Interviewer: A tyrosine stands on a strand of our target, a bacterial DUF669 domain-containing protein, between a small hydrophobic patch and several basic residues. Facing it is a 64-residue minibinder with two helices.

Target: MRFTPKTEEELQLMTLLEPGIYQFQVSTATNEMSKSGNEMIKLTLNIWDKDGRLHFIYDYLLEAMGYKLRHFCETTGLIDKYDHGEINVTDCINRQGYVELAIQEGKLKDNGERYPSRNSVKDYIKKSKVESANDLNDDIPF

Starting binder: GREELLRRLERLLEELENAINYMYYDVDEVGSEEEAQKIKEEFGVEIDSLIKQILEVRRELRAQ

Folding the sequences together gives this model.
Amino acid sequence: MRFTPKTEEELQLMTLLEPGIYQFQVSTATNEMSKSGNEMIKLTLNIWDKDGRLHFIYDYLLEAMGYKLRHFCETTGLIDKYDHGEINVTDCINRQGYVELAIQEGKLKDNGERYPSRNSVKDYIKKSKVESANDLNDDIPF
Amino acid sequence: GREELLRRLERLLEELENAINYMYYDVDEVGSEEEAQKIKEEFGVEIDSLIKQILEVRRELRAQ
Repeated sequence: MRFTPKTEEELQLMTLLEPGIYQFQVSTATNEMSKSGNEMIKLTLNIWDKDGRLHFIYDYLLEAMGYKLRHFCETTGLIDKYDHGEINVTDCINRQGYVELAIQEGKLKDNGERYPSRNSVKDYIKKSKVESANDLNDDIPF
Repeated sequence: GREELLRRLERLLEELENAINYMYYDVDEVGSEEEAQKIKEEFGVEIDSLIKQILEVRRELRAQ
């Protein structure tokens, strides 16, 4: 088999999703804690690109990012958990919703090189907001 | 004023997201346990500092 070799950096750039809104499903959720005891939930999100390829994107739920936490609960149907001030890892697993992704540059190392770029979660988006943005009858003949 | 606090909150939230990503994504990209531990220590401290600052800015916003 012949092939065109790519660097690790090139392969990582090829796996980046373009900025935009994607449907996701929570694959895993685990409890995490900061050094001083701030509770967090680490999520792995399943996201399928336009070609049907699966991507794994990490995100973190924590009180300090309260708008994103609330929007996660809204898009996944967990707003009752948010309103009661408690969300557990078991609440998150297999939940589906919509996420807005961006691309974030890696941190600059001391040697002048950067860690690889990655997708980041900019926000979570209500299904109703996505549906009204896509409600264009002229482009979808039925 | 309130607009300045909101701009500061936005910057702090961006910095926190960056620090979390550096700690959890960039740790996985290093090939050395020593370098990985250095990243965890550095950004673990920064994450806690940013959380405290965000909570303080929010408290000040609520007092207005």

How do they meet?

Designer: The binder's first helix lies against that tyrosine, target Tyr60, and nearby Leu62 and Met65. Its loop meets target Tyr115 and Arg118, and its second helix reaches target Ser34 to Asn38. Every structure and effect we discuss is computed, with no binding measured.

Interviewer: What comes of giving the binder histidine in place of Tyr25 and tyrosine in place of Phe43?

Designer: The predicted effect is neutral, so the starting design remains our baseline. His25 still touches target Arg118 but loses Tyr58, and Tyr43 only grazes target Lys107. New salt bridges from binder Asp28 and Glu29 to target Arg118 may compensate.

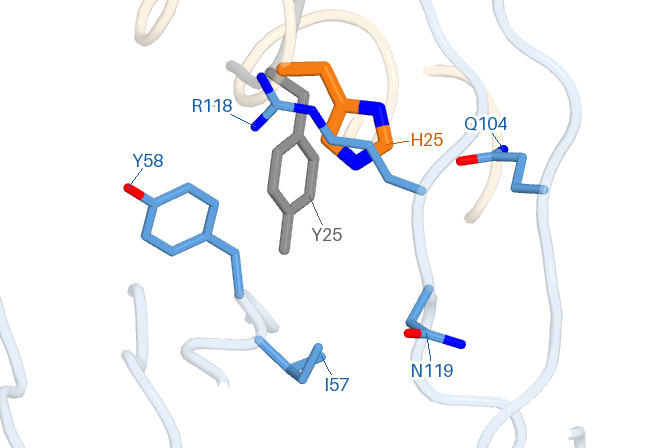
Histidine in place of Tyr25 near target Tyr58 and Arg118, with the old side chain gray, the new one orange and target residues blue. Each close-up shows one of several predicted models, with close polar atoms joined by dashes; the discussion ignores those that don't recur across predictions.

Interviewer: And arginine in place of Ile20?

Designer: The predicted effect is strongly negative. Ile20 rests against target Tyr60 and Leu62, whereas the mutant cannot be placed reliably. A long, charged side chain probably suits that hydrophobic patch poorly.

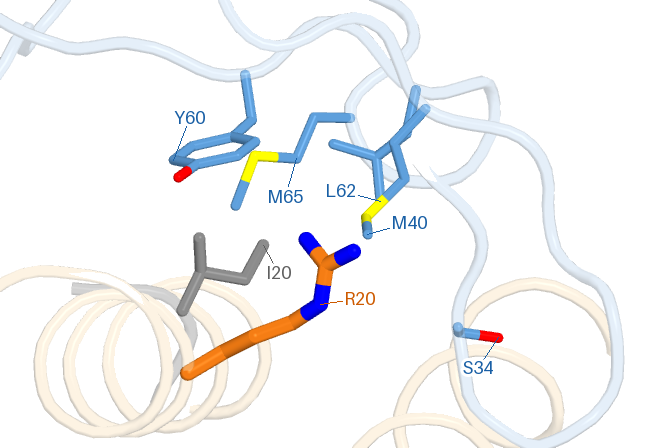
Arginine in place of Ile20, overlaid on the baseline pose near target Tyr60 and Leu62.

Interviewer: What about leucine in place of Ile20, with phenylalanine in place of Tyr24?

Designer: That has a positive predicted effect and becomes the baseline. Leu20 trades target Leu62 for Met40, and its backbone hydrogen bonds to Tyr60. Phe24 keeps target Tyr60 and adds Glu32, Met40 and Lys42. Broader packing may explain the gain, though neither substitution can be credited alone.

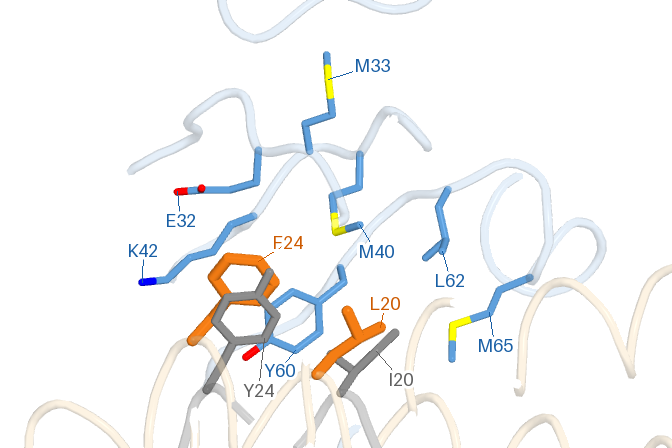
Leucine in place of Ile20 and phenylalanine in place of Tyr24, with target Met40, Lys42 and Tyr60.

Interviewer: Phenylalanine in place of Leu16, and isoleucine in place of Leu20?

Designer: Together their predicted effect is very negative. Phe16 touches target Leu62 as well as Met65, but Ile20 gives up target Met40 and the backbone hydrogen bond to Tyr60. Binder Asn21 also loses that tyrosine, suggesting a less well seated helix.

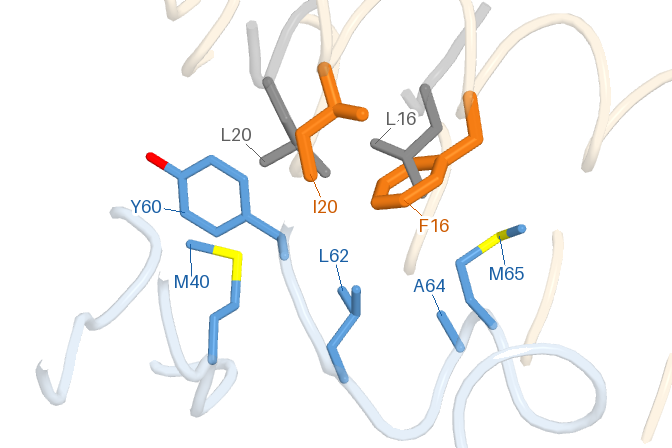
Phenylalanine in place of Leu16 and isoleucine in place of Leu20, beside target Tyr60, Leu62 and Met65.

Interviewer: How about isoleucine in place of Leu13 and phenylalanine in place of Tyr22?

Designer: The prediction is negative. Ile13 scarcely reaches target Met65, which leucine rests against. Phe22, lacking a hydroxyl, loses the hydrogen bond to target Lys107's backbone, and its contact with Arg118 goes too. Either substitution could be responsible.

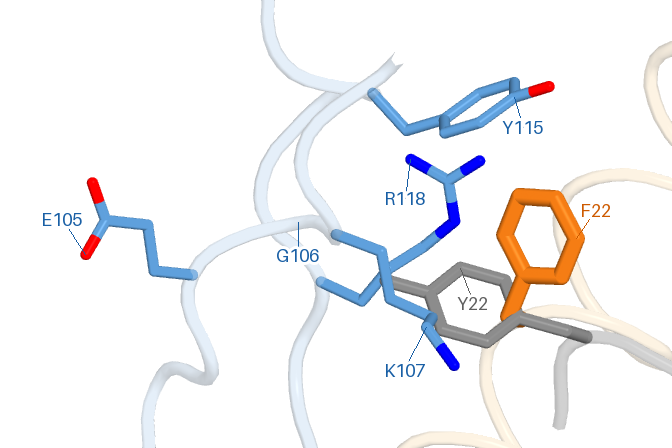
Phenylalanine in place of Tyr22, among target Lys107, Tyr115 and Arg118.

Interviewer: On the second helix, tyrosine in place of Val45 and tryptophan in place of Glu46?

Designer: A large negative effect is predicted, with no dependable placement. Val45 only brushes target Lys35, but Glu46 forms a salt bridge with target Lys107. The lost charge or the added bulk could be the cause.

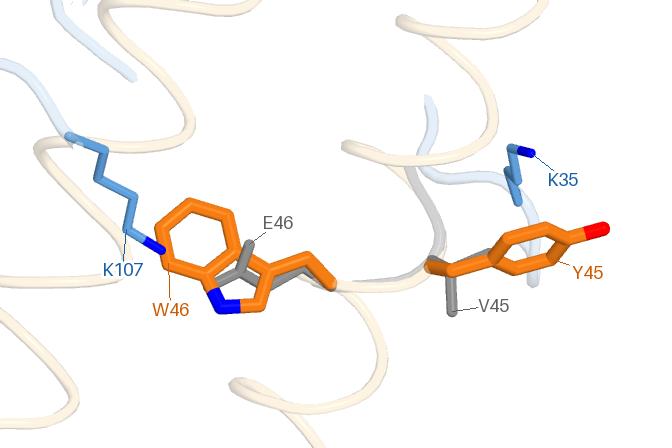
Tyrosine in place of Val45 and tryptophan in place of Glu46, overlaid on the baseline pose by target Lys35 and Lys107.

Interviewer: What does phenylalanine in place of Asn18 do alongside lysine in place of Asp48?

Designer: The predicted effect is sharply negative, and the binder's position becomes uncertain. Asn18 hydrogen bonds to target Gln104 and Arg118, and Asp48 to target Ser34, Ser36 and Asn38. Neither new side chain can accept hydrogen bonds as the old ones do, so both networks may suffer.

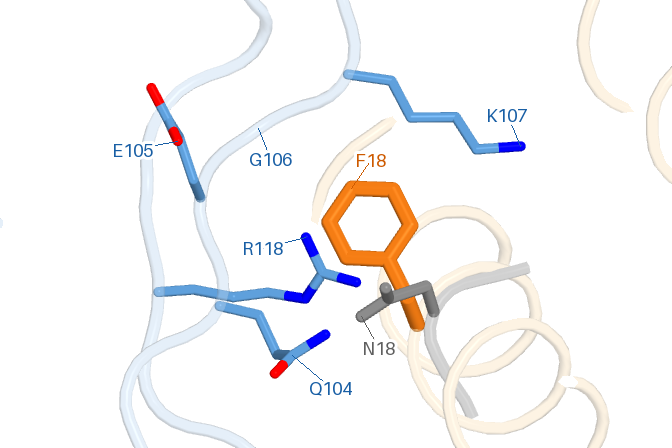
Phenylalanine in place of Asn18, overlaid on the baseline pose near target Gln104 and Arg118.

Interviewer: And leucine in place of Glu46, by itself?

Designer: Its predicted effect is strongly negative too, leaving no trustworthy pose. Leucine cannot form the salt bridge with target Lys107 and is much smaller than tryptophan, so the missing charge is a plausible cause in both mutants.

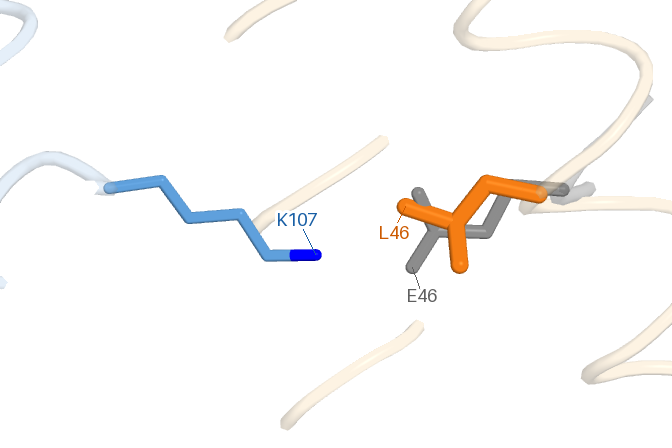
Leucine in place of Glu46, overlaid on the baseline pose beside target Lys107.

Interviewer: Leucine in place of Glu41, with methionine in place of Ile47?

Designer: The predicted effect is heavily negative, and no convincing complex emerges. The original residues merely skim target Lys35 and Ser34, respectively, so the contacts don't explain it.

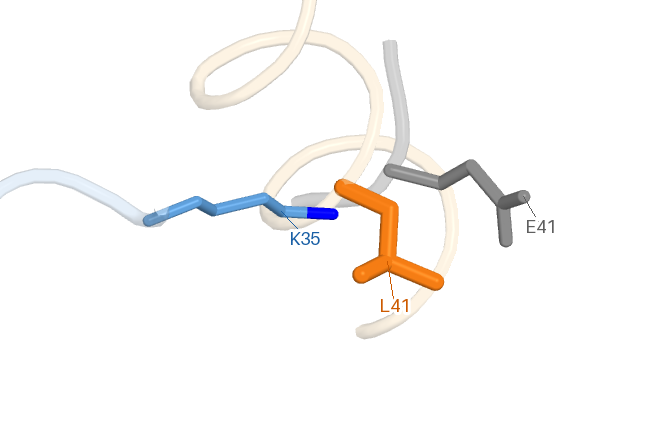
Leucine in place of Glu41, overlaid on the baseline pose near target Lys35.

Interviewer: What about threonine in place of Leu20?

Designer: The predicted effect is positive, and this mutant becomes the baseline. Thr20 still rests on target Tyr60 but loses Met40 and the backbone hydrogen bond. The binder shifts, bringing its Asn21 against target Ser120 and its Tyr22 against target Gln104. Perhaps the smaller side chain lets the helix settle more favorably.

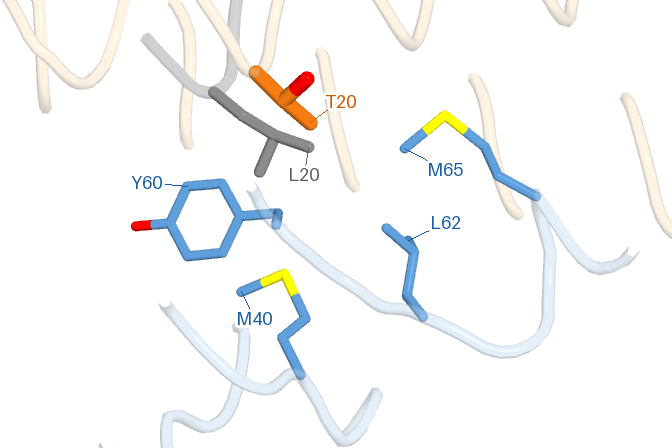
Threonine in place of Leu20, with target Met40, Tyr60, Leu62 and Met65.

Interviewer: Glutamate in place of Thr20, and asparagine in place of Asp48?

Designer: That gives a large negative predicted effect, without a reliable pose. Glutamate would bring charge to where threonine touches target Tyr60, while asparagine removes it from the hydrogen bonds with target Ser34, Ser36 and Asn38. Their contributions can't be separated.

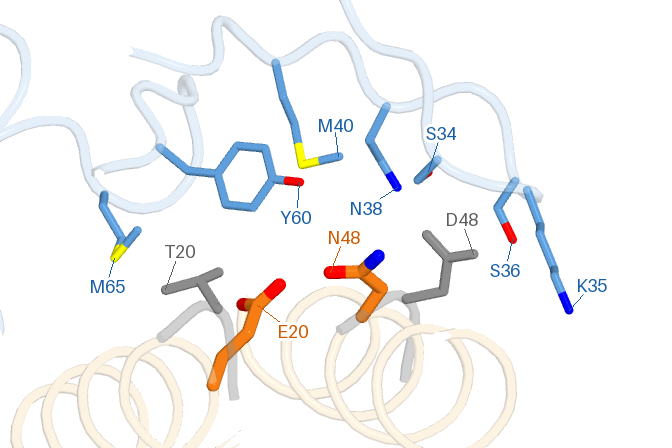
Glutamate in place of Thr20 and asparagine in place of Asp48, overlaid on the baseline pose near target Ser36, Asn38 and Tyr60.

Interviewer: How does serine in place of Glu17 fare with alanine in place of Val30?

Designer: The predicted effect is very negative. Position 17 makes only glancing contacts either way, while Ala30 loses valine's contact with target Tyr115. Binder Asn18 and Tyr25 also lose hydrogen bonds. These modest changes only partly explain so large a drop.

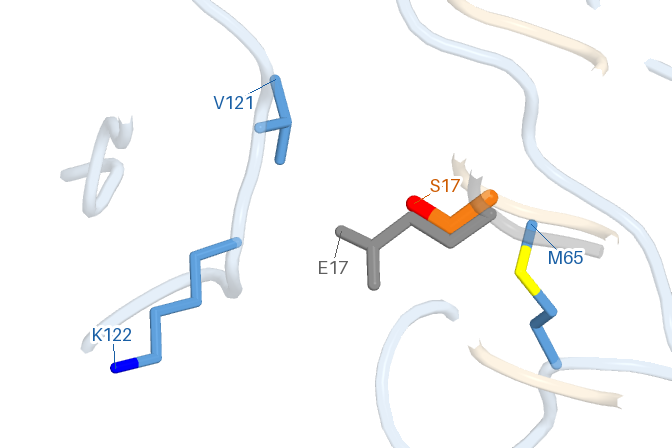
Serine in place of Glu17, near target Met65, Val121 and Lys122.

Interviewer: Aspartate in place of Glu29, and valine in place of Ile51?

Designer: Essentially no change is predicted, and the baseline stays. Asp29 keeps the salt bridge with target Arg118, and Val51 keeps target Asn38 and Ala64 while losing Leu62. Both shorter side chains preserve their chemistry, which may be enough.

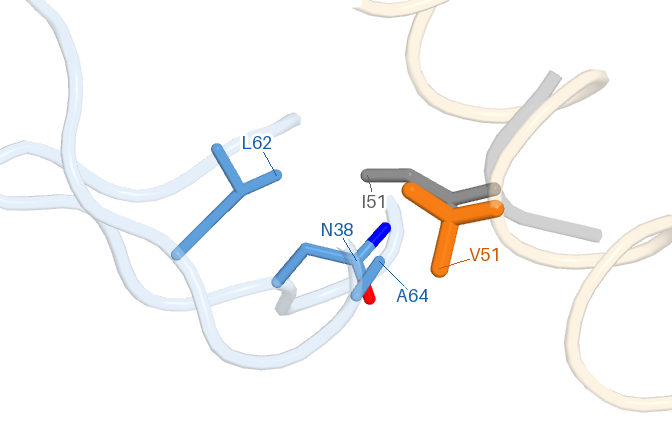
Valine in place of Ile51, beside target Asn38, Leu62 and Ala64.

Interviewer: What of aspartate in place of Tyr22 and tyrosine in place of Phe24?

Designer: Their predicted effect is negative. Asp22 exchanges packing against target Gln104 and Lys107 for a hydrogen bond to Gln104 and a salt bridge with Arg118. Tyr24 adds hydrogen bonds to target Leu43 and Thr44. Polar groups must shed water to pair up, so these bonds may not repay the lost packing.

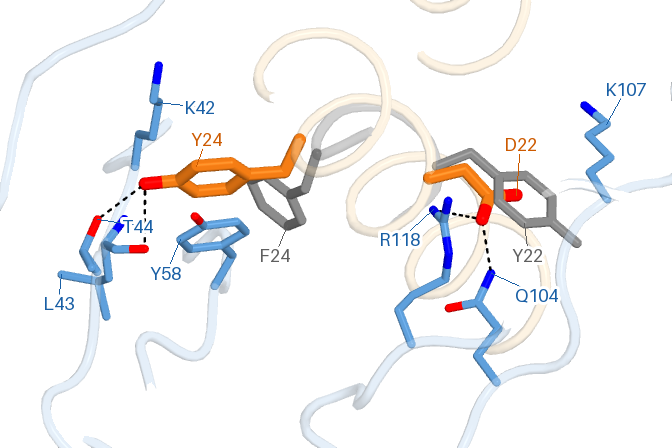
Aspartate in place of Tyr22 and tyrosine in place of Phe24, with target Leu43, Thr44, Gln104 and Arg118.

Interviewer: And tyrosine in place of Phe24 with arginine in place of Asn18?

Designer: Again the predicted effect is negative. Arg18 loses asparagine's hydrogen bonds to target Gln104, although Tyr24 gains one to target Tyr58's backbone. Both mutants restoring Tyr24 fall behind, which hints that phenylalanine fits better, but neither isolates it.

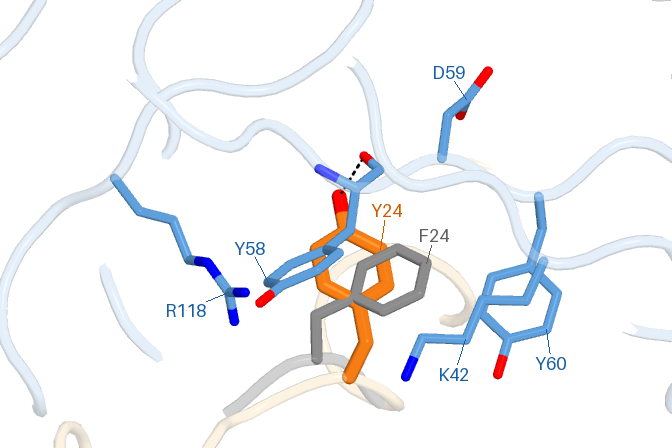
Tyrosine in place of Phe24, among target Lys42, Tyr58, Tyr60 and Arg118.

Interviewer: Glutamate in place of Phe43, and phenylalanine in place of Leu55?

Designer: A positive effect is predicted, and both are kept. Glu43 still lies against target Lys107 and adds a salt bridge to it. Phe55 reaches target Glu63 and Ala64, where leucine has no consistent contact. Charge pairing, longer reach or both may help.

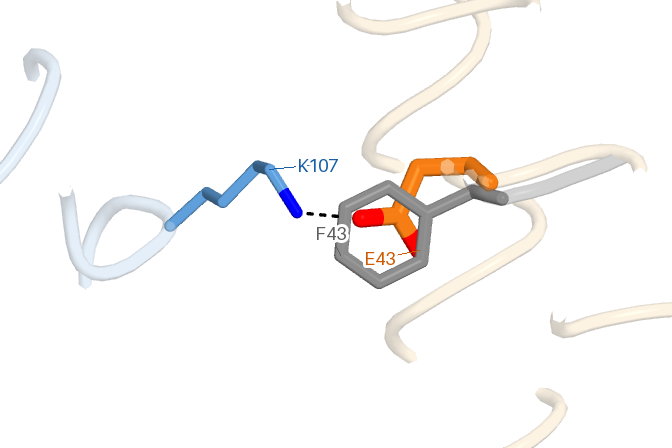
Glutamate in place of Phe43, beside target Lys107.

Interviewer: Which design comes out best overall?

Designer: That one, which is predicted to be far better than the start and has a confidently modelled interface. It carries Thr20, Phe24, Glu43 and Phe55.

Final binder: GREELLRRLERLLEELENATNYMFYDVDEVGSEEEAQKIKEEEGVEIDSLIKQIFEVRRELRAQ

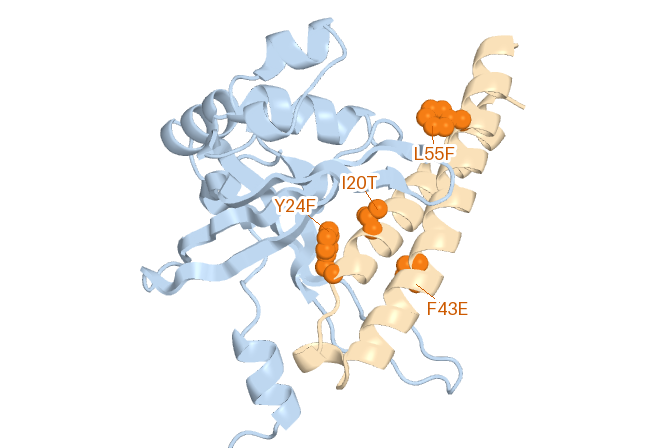
The final complex, with the target pale blue, the binder pale orange and side chains differing from the start as orange spheres.

Interviewer: So what does this target want from a binder?

Designer: Around target Tyr60, the predictions favor a small, uncharged residue at binder position 20 and probably phenylalanine at 24, with leucines at 13 and 16 covering target Met65. They favor keeping binder Asn18, Asn21 and Tyr22 around target Gln104, and binder Asp48 hydrogen bonded to target Ser34, Ser36 and Asn38. Acidic side chains suit the basic residues, with binder position 29 facing target Arg118, and 42 and 43 facing target Lys107. Hydrophobic side chains at binder positions 51 and 55 cover target Ala64.

The clearest things to avoid are arginine at binder position 20 and leucine at 46, although Glu46 is not among the final contacts. Paired substitutions give less certain warnings against replacing binder Asn18, Tyr22 or Asp48, even when the replacement makes new polar bonds.